User: The target is a bacterial MIP18 family-like domain-containing protein, with this sequence: MEERTKEQIWELLRKVHDPELGVNIVDLGLVYDLNWKDEHITVEMTLTTTGCPMHDMIAGGVRHVLLGELGFTSVDVNVVWEPAWQPAMMSEEAKEFLGYC

My starting design is an antibody Fv: VH: EVQLQESGPSLVKPSQTLSLTCSVTGDSITRNFLSWIRKFPGNKLEYMGYIYFDDYTYYHPSLKSRISITRDTSKNQHYLQLSSVTTEDTATYYCANILYDYWGEGTLVTVSA VL: DIVLTQSPATLSVTPGDSVSLSCRASQSVRNLLHWYQQKSHESPRLLIKYASTSLSGIPSRFSGSGSGTDFTLSINSVETEDFGMYFCQQDNRLPFTFGGGTKLEIK

In silico complex, binder last:
Amino acid sequence: MEERTKEQIWELLRKVHDPELGVNIVDLGLVYDLNWKDEHITVEMTLTTTGCPMHDMIAGGVRHVLLGELGFTSVDVNVVWEPAWQPAMMSEEAKEFLGYC
Amino acid sequence: EVQLQESGPSLVKPSQTLSLTCSVTGDSITRNFLSWIRKFPGNKLEYMGYIYFDDYTYYHPSLKSRISITRDTSKNQHYLQLSSVTTEDTATYYCANILYDYWGEGTLVTVSA
Amino acid sequence: DIVLTQSPATLSVTPGDSVSLSCRASQSVRNLLHWYQQKSHESPRLLIKYASTSLSGIPSRFSGSGSGTDFTLSINSVETEDFGMYFCQQDNRLPFTFGGGTKLEIK
Repeated sequence: MEERTKEQIWELLRKVHDPELGVNIVDLGLVYDLNWKDEHITVEMTLTTTGCPMHDMIAGGVRHVLLGELGFTSVDVNVVWEPAWQPAMMSEEAKEFLGYC
Repeated sequence: EVQLQESGPSLVKPSQTLSLTCSVTGDSITRNFLSWIRKFPGNKLEYMGYIYFDDYTYYHPSLKSRISITRDTSKNQHYLQLSSVTTEDTATYYCANILYDYWGEGTLVTVSA
Repeated sequence: DIVLTQSPATLSVTPGDSVSLSCRASQSVRNLLHWYQQKSHESPRLLIKYASTSLSGIPSRFSGSGSGTDFTLSINSVETEDFGMYFCQQDNRLPFTFGGGTKLEIK
């Protein structure tokens, strides 16, 4: 009965962190888009560098925090490189934490 | 090089709690995700559960009432607790980061009166 | 739960033979099907991820194919070091599950 909300999905995604930076991927501006229907969700996101060995850790983390939550039984993570990530995409809180300003 | 090593008692009595430790050495990136997998006699593998960043956990439904997966980031250790064990819990227990294909050596735990 | 059925259960071959191992899922796992090798007294080792992507350092004689419900691991010209157990594993849906395994043994 309870409908999923975008905010509930975002809260789950905030549990996923870049393990090098110690900041969640939402505050890093890595999540570009969310599309869901029925029991399936697709997350469009990027990483701070291409070819990073953290790709599977972060993308796997997104799948793992969403699988079995809010009625989702199937999750796709689509990692894209356009637009390229930039520090300006971070939240103001994340910029301050990492020393960007 | 990342290394994973399970430790704990090899023999546990029925109705007790099985407690295992996974020690992680090497690259810190793998410390934020760890799975516990067990292999029964007869080569059947079961994915027991995992712990992820910010202590987010998943447990196999058949184990959910008996399992706890936790970690201590200051010691680079992860823990498995399985309560109320029976002889059916006799298995080789692995800790693993399956995203990067790092597996511990495995530890055989026998549940016997 | 998604059941992964591996066949044959045992495959007896002579080094140099080429073989195919089957994994069939009870419902679609898309391409989220992975192949592991486990030799006696060793931990599992990932060979193929996402149905067909070989990991670095895996001999080229190993290849994977399939999608949806039917998957194949192929070994061209089996070597003596290849004998052991082979498991498929899916992580499309919880709970994550393994197949029952195929034992590759010397004839």

How does it sit on the target?

Reply: The prediction finds no reliable placement for it. All structures and outcomes here are computed, and none has been tested experimentally. Numbering runs sequentially along each chain; H: and L: mark the binder's heavy and light chains, and unprefixed residues are the target's.

User: Is H:N32G with H:Y56F an upgrade?

Reply: Yes, a predicted upgrade, and it becomes the incumbent. The Fv now settles into place, with H:Phe56 in CDR-H2 against Leu12, Lys15, Val65 and Glu69, a partly greasy patch that plausibly suits a plain ring. H:Gly32 makes no lasting contact, but either substitution could be responsible.

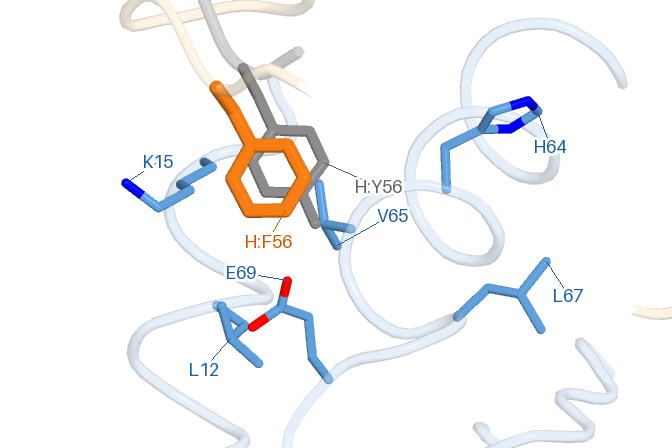
H:Y56F near Leu12, Lys15, Val65 and Glu69, with the old side chain gray, the new orange and the target blue. Only one of the repeated predictions is pictured each time, with dashes for its possible hydrogen bonds; the description keeps to bonds found in a majority of the models.

User: How do you rate H:D54I with L:R30Q?

Reply: Very harmful, most likely, as the model can no longer place the Fv. H:Asp54 only grazes Lys15, but L:Arg30 in CDR-L1 forms a salt bridge with Asp76, despite the like charge of Arg63 nearby. Neutral glutamine cannot keep that bridge, which may explain the loss.

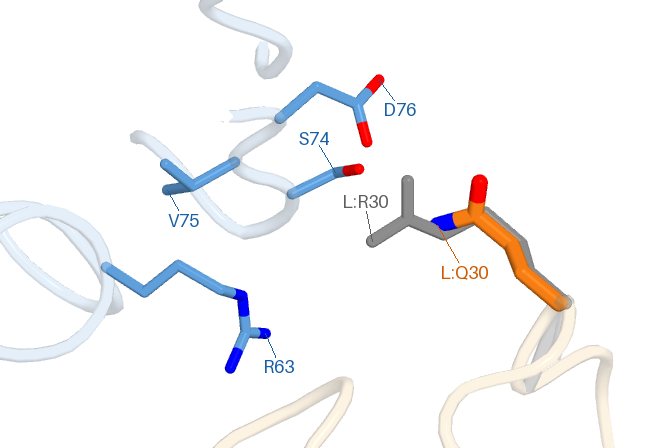
L:R30Q overlaid on the earlier pose, near Arg63 and Asp76.

User: Would H:F53Y with L:D91S bind better or worse than the incumbent?

Reply: Far worse, by prediction, with no dependable pose. H:Phe53 rests against His17, while L:Asp91 in CDR-L3 holds Arg63 by a salt bridge and a backbone hydrogen bond. Serine removes the charge, a likely cost, though the added hydroxyl on H:Tyr53 may also matter.

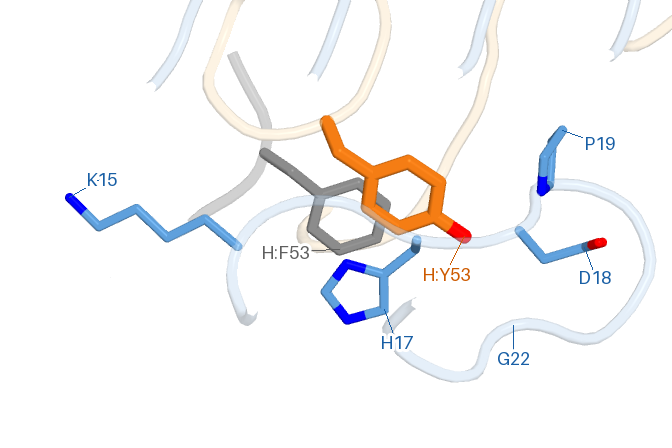
H:F53Y near Lys15, His17 and Pro19.

User: What would you expect H:F33D with H:L99S to do to binding?

Reply: Probably weaken it greatly, and the pose becomes uncertain. H:Phe33 in CDR-H1 leans on His64, and H:Leu99 in CDR-H3 on Asp56. Small polar replacements presumably strip away that packing.

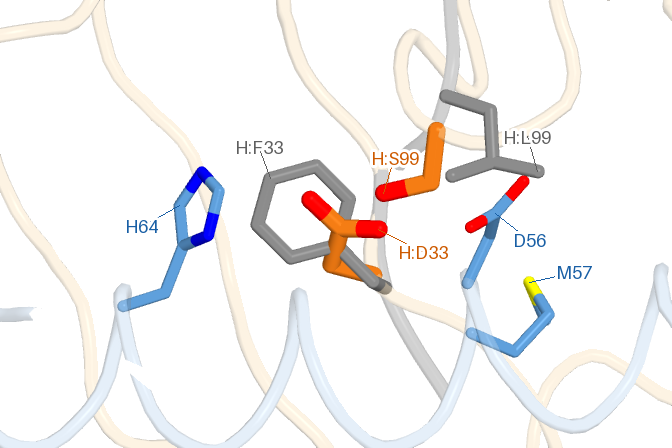
H:L99S and H:F33D overlaid on the earlier pose, near Asp56, Met57 and His64.

User: Does H:I29F with H:Y50L improve things?

Reply: No, it is a large predicted downgrade, again without a settled placement. H:Ile29 touches Met57, where phenylalanine may be too bulky. H:Tyr50 lies against His64 and hydrogen bonds to its backbone, a bond leucine's side chain cannot make.

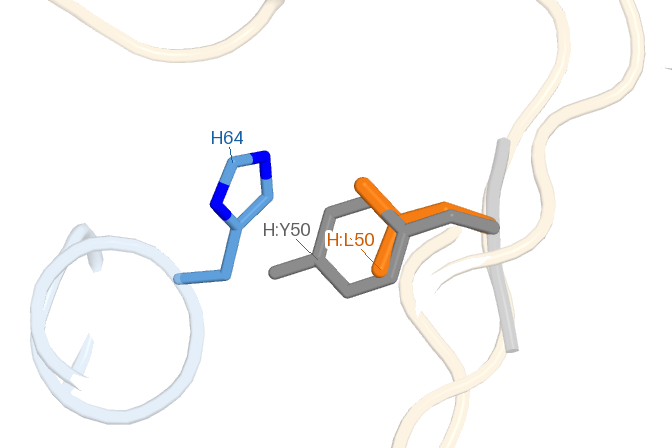
H:Y50L overlaid on the earlier pose, beside His64.

User: Rate H:F53S with L:R93S.

Reply: Strongly beneficial, most likely, so this mutant is the new incumbent. H:Ser53 gives up the ring's contact with His17 and just brushes Lys15, while L:Ser93 loses the arginine's hydrogen bond and packing with Thr73. Those losses do not explain the gain; perhaps smaller side chains let the Fv seat better.

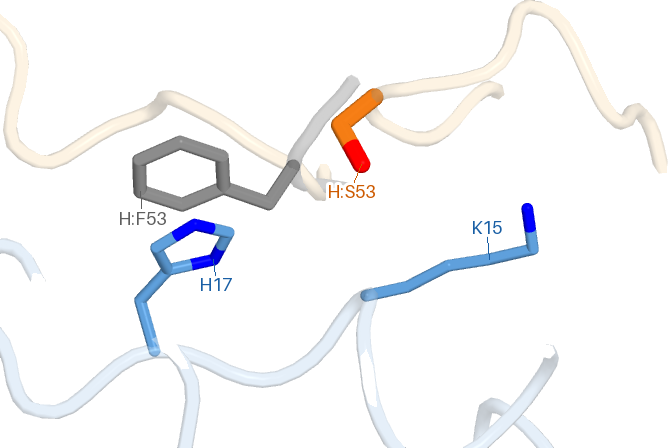
H:F53S near Lys15 and His17.

User: Better or worse with H:I98T and L:L32Y?

Reply: Better in the prediction, and both are carried forward. L:Tyr32 keeps leucine's packing against Arg63 and adds a hydrogen bond to Asp76, a plausible source of the gain. H:Thr98 loses isoleucine's faint touch on His64. Elsewhere, H:Tyr52 reaches Gly61 and H:Ser53 bonds to the Lys15 backbone, while L:Arg30 releases the Val75 backbone.

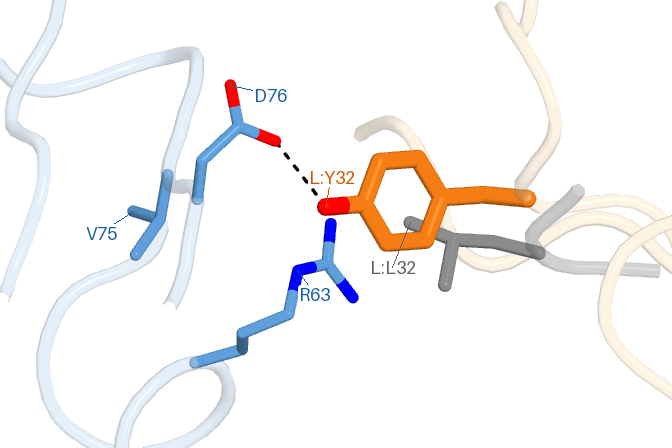
L:L32Y near Arg63, Val75 and Asp76.

User: What should H:Y52W with L:Y32W do?

Reply: Probably weaken binding sharply, leaving no trustworthy pose. H:Tyr52 fits against Val16, Gly61 and Val65, and L:Tyr32 spans Arg63 and Asp76. Tryptophan may crowd either site, and it lacks the hydroxyl suited to Asp76.

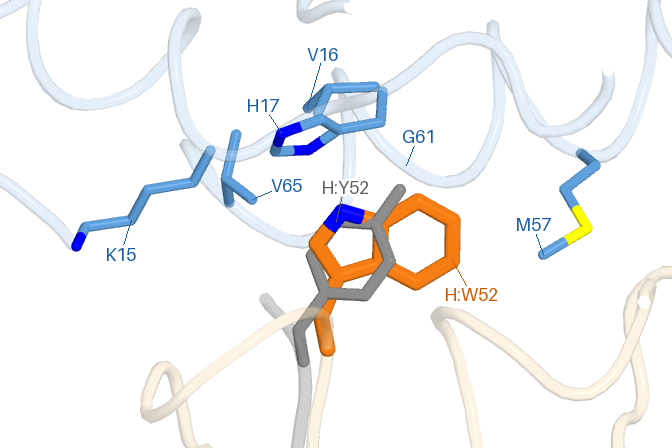
H:Y52W near Val16, Gly61 and Val65.

User: Is H:Y50L with H:D54S an upgrade?

Reply: No, a steep downgrade in the model. H:Leu50 scarcely reaches His64 and loses tyrosine's hydrogen bond. H:Ser54 meets Lys15 more fully than aspartate does, while H:Ser53 slips off it. Both mutants with H:Leu50 fare badly, which casts suspicion on it without isolating it.

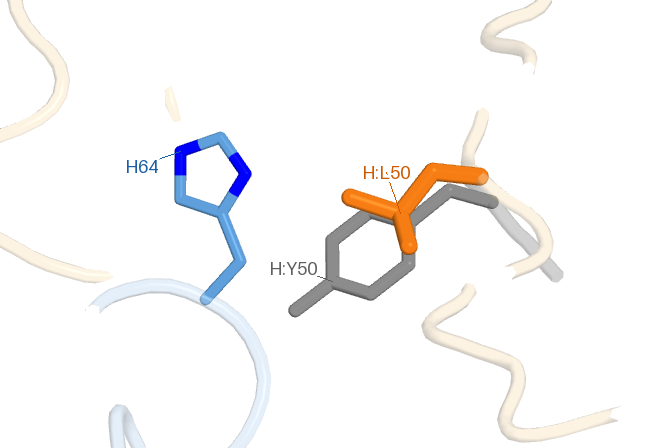
H:Y50L beside His64.

User: Your rating for H:Y50Q with H:Y52I?

Reply: Beneficial, most likely, and it takes over as incumbent. H:Gln50 trades tyrosine's packing and backbone bond for a hydrogen bond to His64 itself. H:Ile52 keeps Val65 and swaps Val16 and Gly61 for His64. Around them, H:Phe33 shifts from His64 to Gly61, H:Tyr100 gains Met54, and H:Asp55 forms a salt bridge with Lys15 as H:Ser53 loses its bond there. The slimmer pair may fit this helix better.

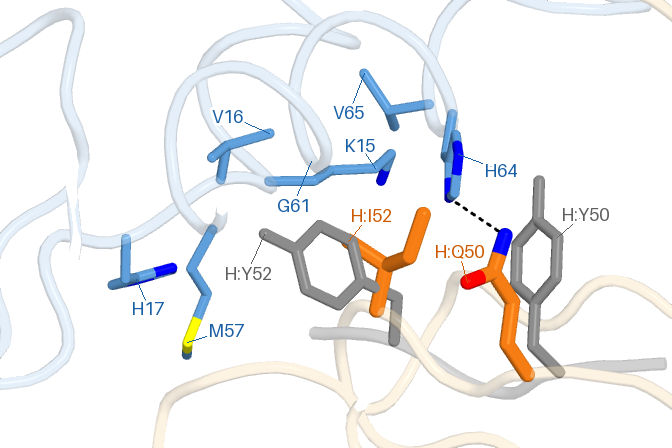
H:Y52I and H:Y50Q near Gly61, His64 and Val65.

User: Would H:L99V with L:K49F bind better or worse?

Reply: Worse, the model predicts. The shorter H:Val99 keeps Met57 and Gly60 but misses His64. In the framework, L:Phe49 still touches Asp56 but cannot form lysine's salt bridge. Either loss could outweigh H:Ile29's new contact with Pro19.

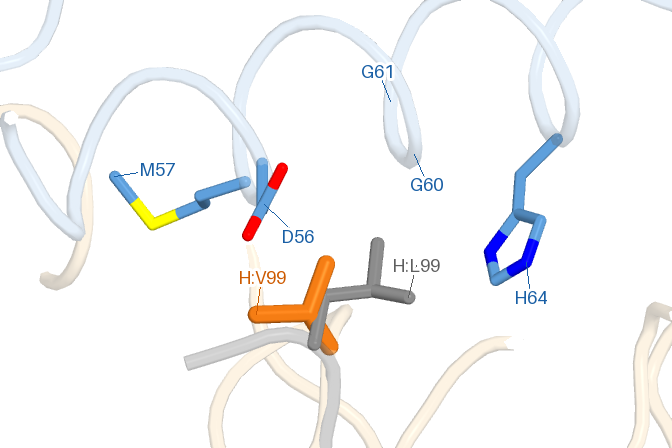
H:L99V near Met57, Gly60 and His64.

User: What do you expect from H:S53E with L:Y32Q?

Reply: Probably much weaker binding. H:Glu53 presses closer to Lys15 than serine does, yet forms no salt bridge. L:Gln32 stays against Arg63 but loses the bond to Asp76. H:Gln50 and H:Ile52 also leave His64, and new contacts, including light-chain bonds to the Val75 and Asp56 backbones, apparently do not compensate.

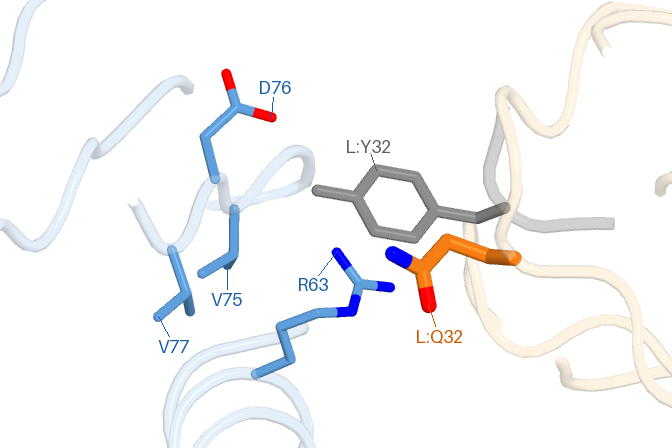
L:Y32Q near Arg63 and Asp76.

User: Is H:R31S with H:Q50Y an upgrade?

Reply: No, more of a predicted sidegrade, so the incumbent stays. H:Ser31 drops arginine's packing and backbone bond at Pro19. H:Tyr50 again lies on His64 and bonds to its backbone, while H:Leu99 and L:Asp91 lose their own hold on that histidine. Glutamine and tyrosine both seem workable here.

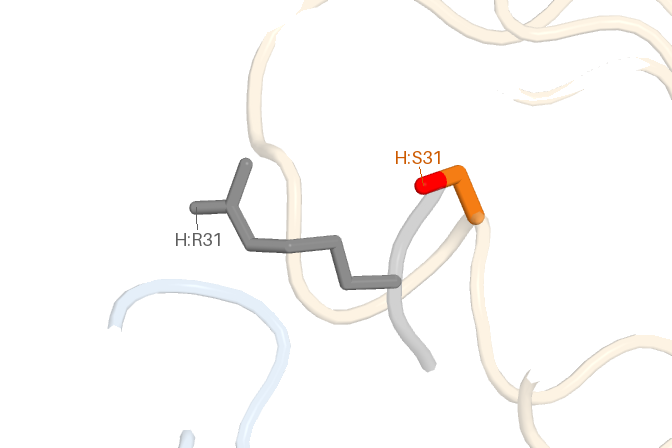
H:R31S with the old binder overlaid on the new pose, and no target residue close enough to draw.

User: How would you rate H:Q50N with L:N92Y?

Reply: Harmful, most likely. H:Asn50 loses the hydrogen bond to His64, probably because it is too short. L:Tyr92 replaces glancing contacts at Arg63, Leu67 and Thr73 with a backbone bond to Arg63, but H:Leu99 leaves Met57 and H:Tyr100 leaves Met54.

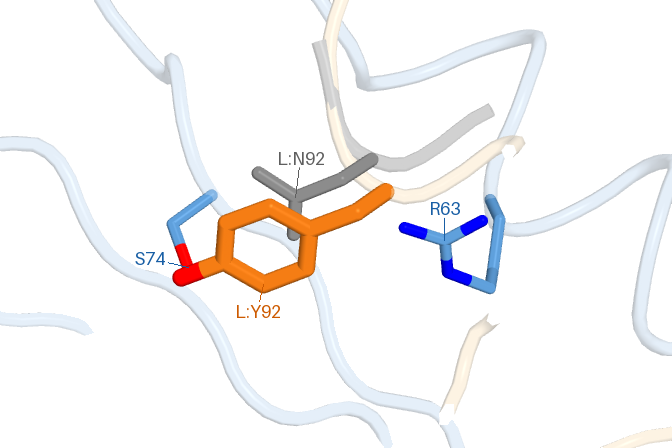
L:N92Y near Arg63 and Ser74.

User: Does H:R31V with H:F56K bind better or worse?

Reply: Neither; it is predicted to be about the same and is not kept. H:Val31 loses Pro19, again with no net penalty. H:Lys56 gives up Leu12 but keeps Lys15, Val65 and Glu69, adding a salt bridge with Glu69 that may offset the lost ring.

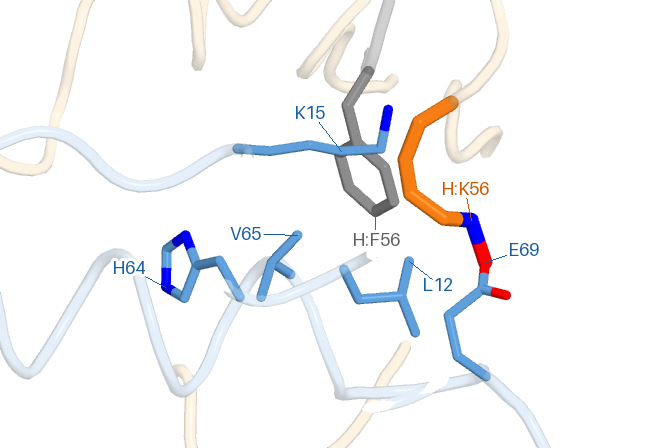
H:F56K near Leu12, Lys15, Val65 and Glu69.

User: What would H:Y100E with L:L94I do, if anything?

Reply: Probably nothing, so the incumbent stands. H:Glu100 loses Pro53 but keeps Met54 and Met57, suggesting that the ring is dispensable. L:Ile94 keeps Leu67 and adds Gly68, as befits a conservative swap.

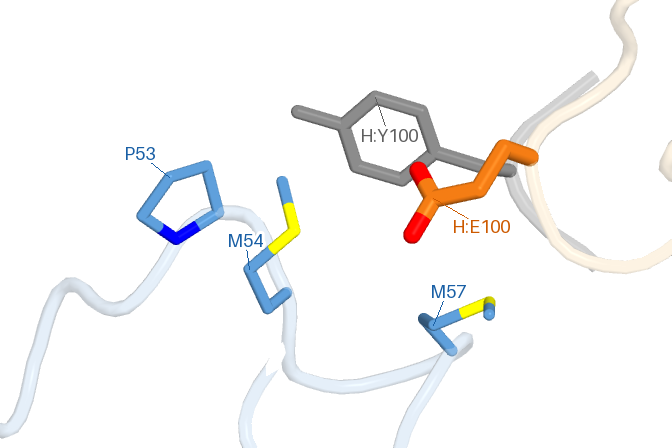
H:Y100E near Pro53, Met54 and Met57.

User: Which design is best overall?

Reply: The one carrying H:N32G, H:Y50Q, H:Y52I, H:F53S, H:Y56F, H:I98T, L:L32Y and L:R93S. It has a confidently modelled interface and is predicted to bind far better than the start.

Its sequence is: VH: EVQLQESGPSLVKPSQTLSLTCSVTGDSITRGFLSWIRKFPGNKLEYMGQIISDDFTYYHPSLKSRISITRDTSKNQHYLQLSSVTTEDTATYYCANTLYDYWGEGTLVTVSA VL: DIVLTQSPATLSVTPGDSVSLSCRASQSVRNYLHWYQQKSHESPRLLIKYASTSLSGIPSRFSGSGSGTDFTLSINSVETEDFGMYFCQQDNSLPFTFGGGTKLEIK

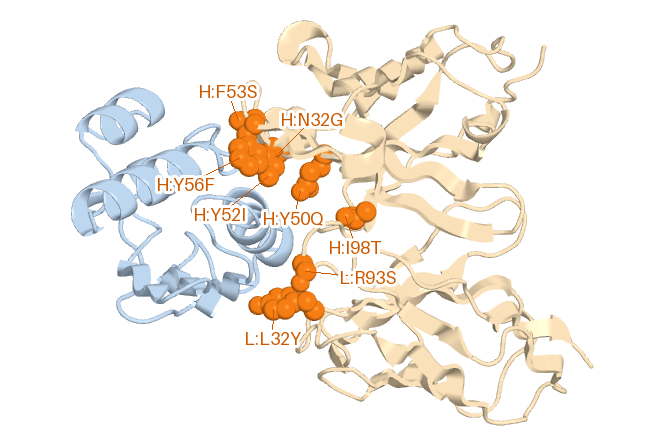
The final complex, with the target pale blue, the binder pale orange and side chains changed from the start as orange spheres.

User: What does this target want from a binder?

Reply: The predictions favor covering the helical face from Asp56 to Val65, though the paired substitutions leave individual credit uncertain. His64 is central, and is suited by a long hydrogen-bonding side chain, H:Gln50 or H:Tyr50. Hydrophobic H:Phe33, H:Ile52 and H:Leu99 cover the helix, while L:Leu94 and L:Phe96 meet Leu67.

Complementary charges surround that core: L:Asp91 for Arg63, L:Arg30 for Asp76, L:Lys49 for Asp56 and H:Asp55 for Lys15. L:Tyr32 links Arg63 and Asp76, and small H:Ser53 is preferred beside Lys15. The sites of H:Arg31, H:Phe56 and H:Tyr100 look more tolerant.

The predictions argue against removing the light chain's salt bridges, shrinking H:Leu99 or H:Phe33, replacing H:Tyr52 and L:Tyr32 with tryptophan, or offering His64 a leucine or asparagine in place of H:Gln50.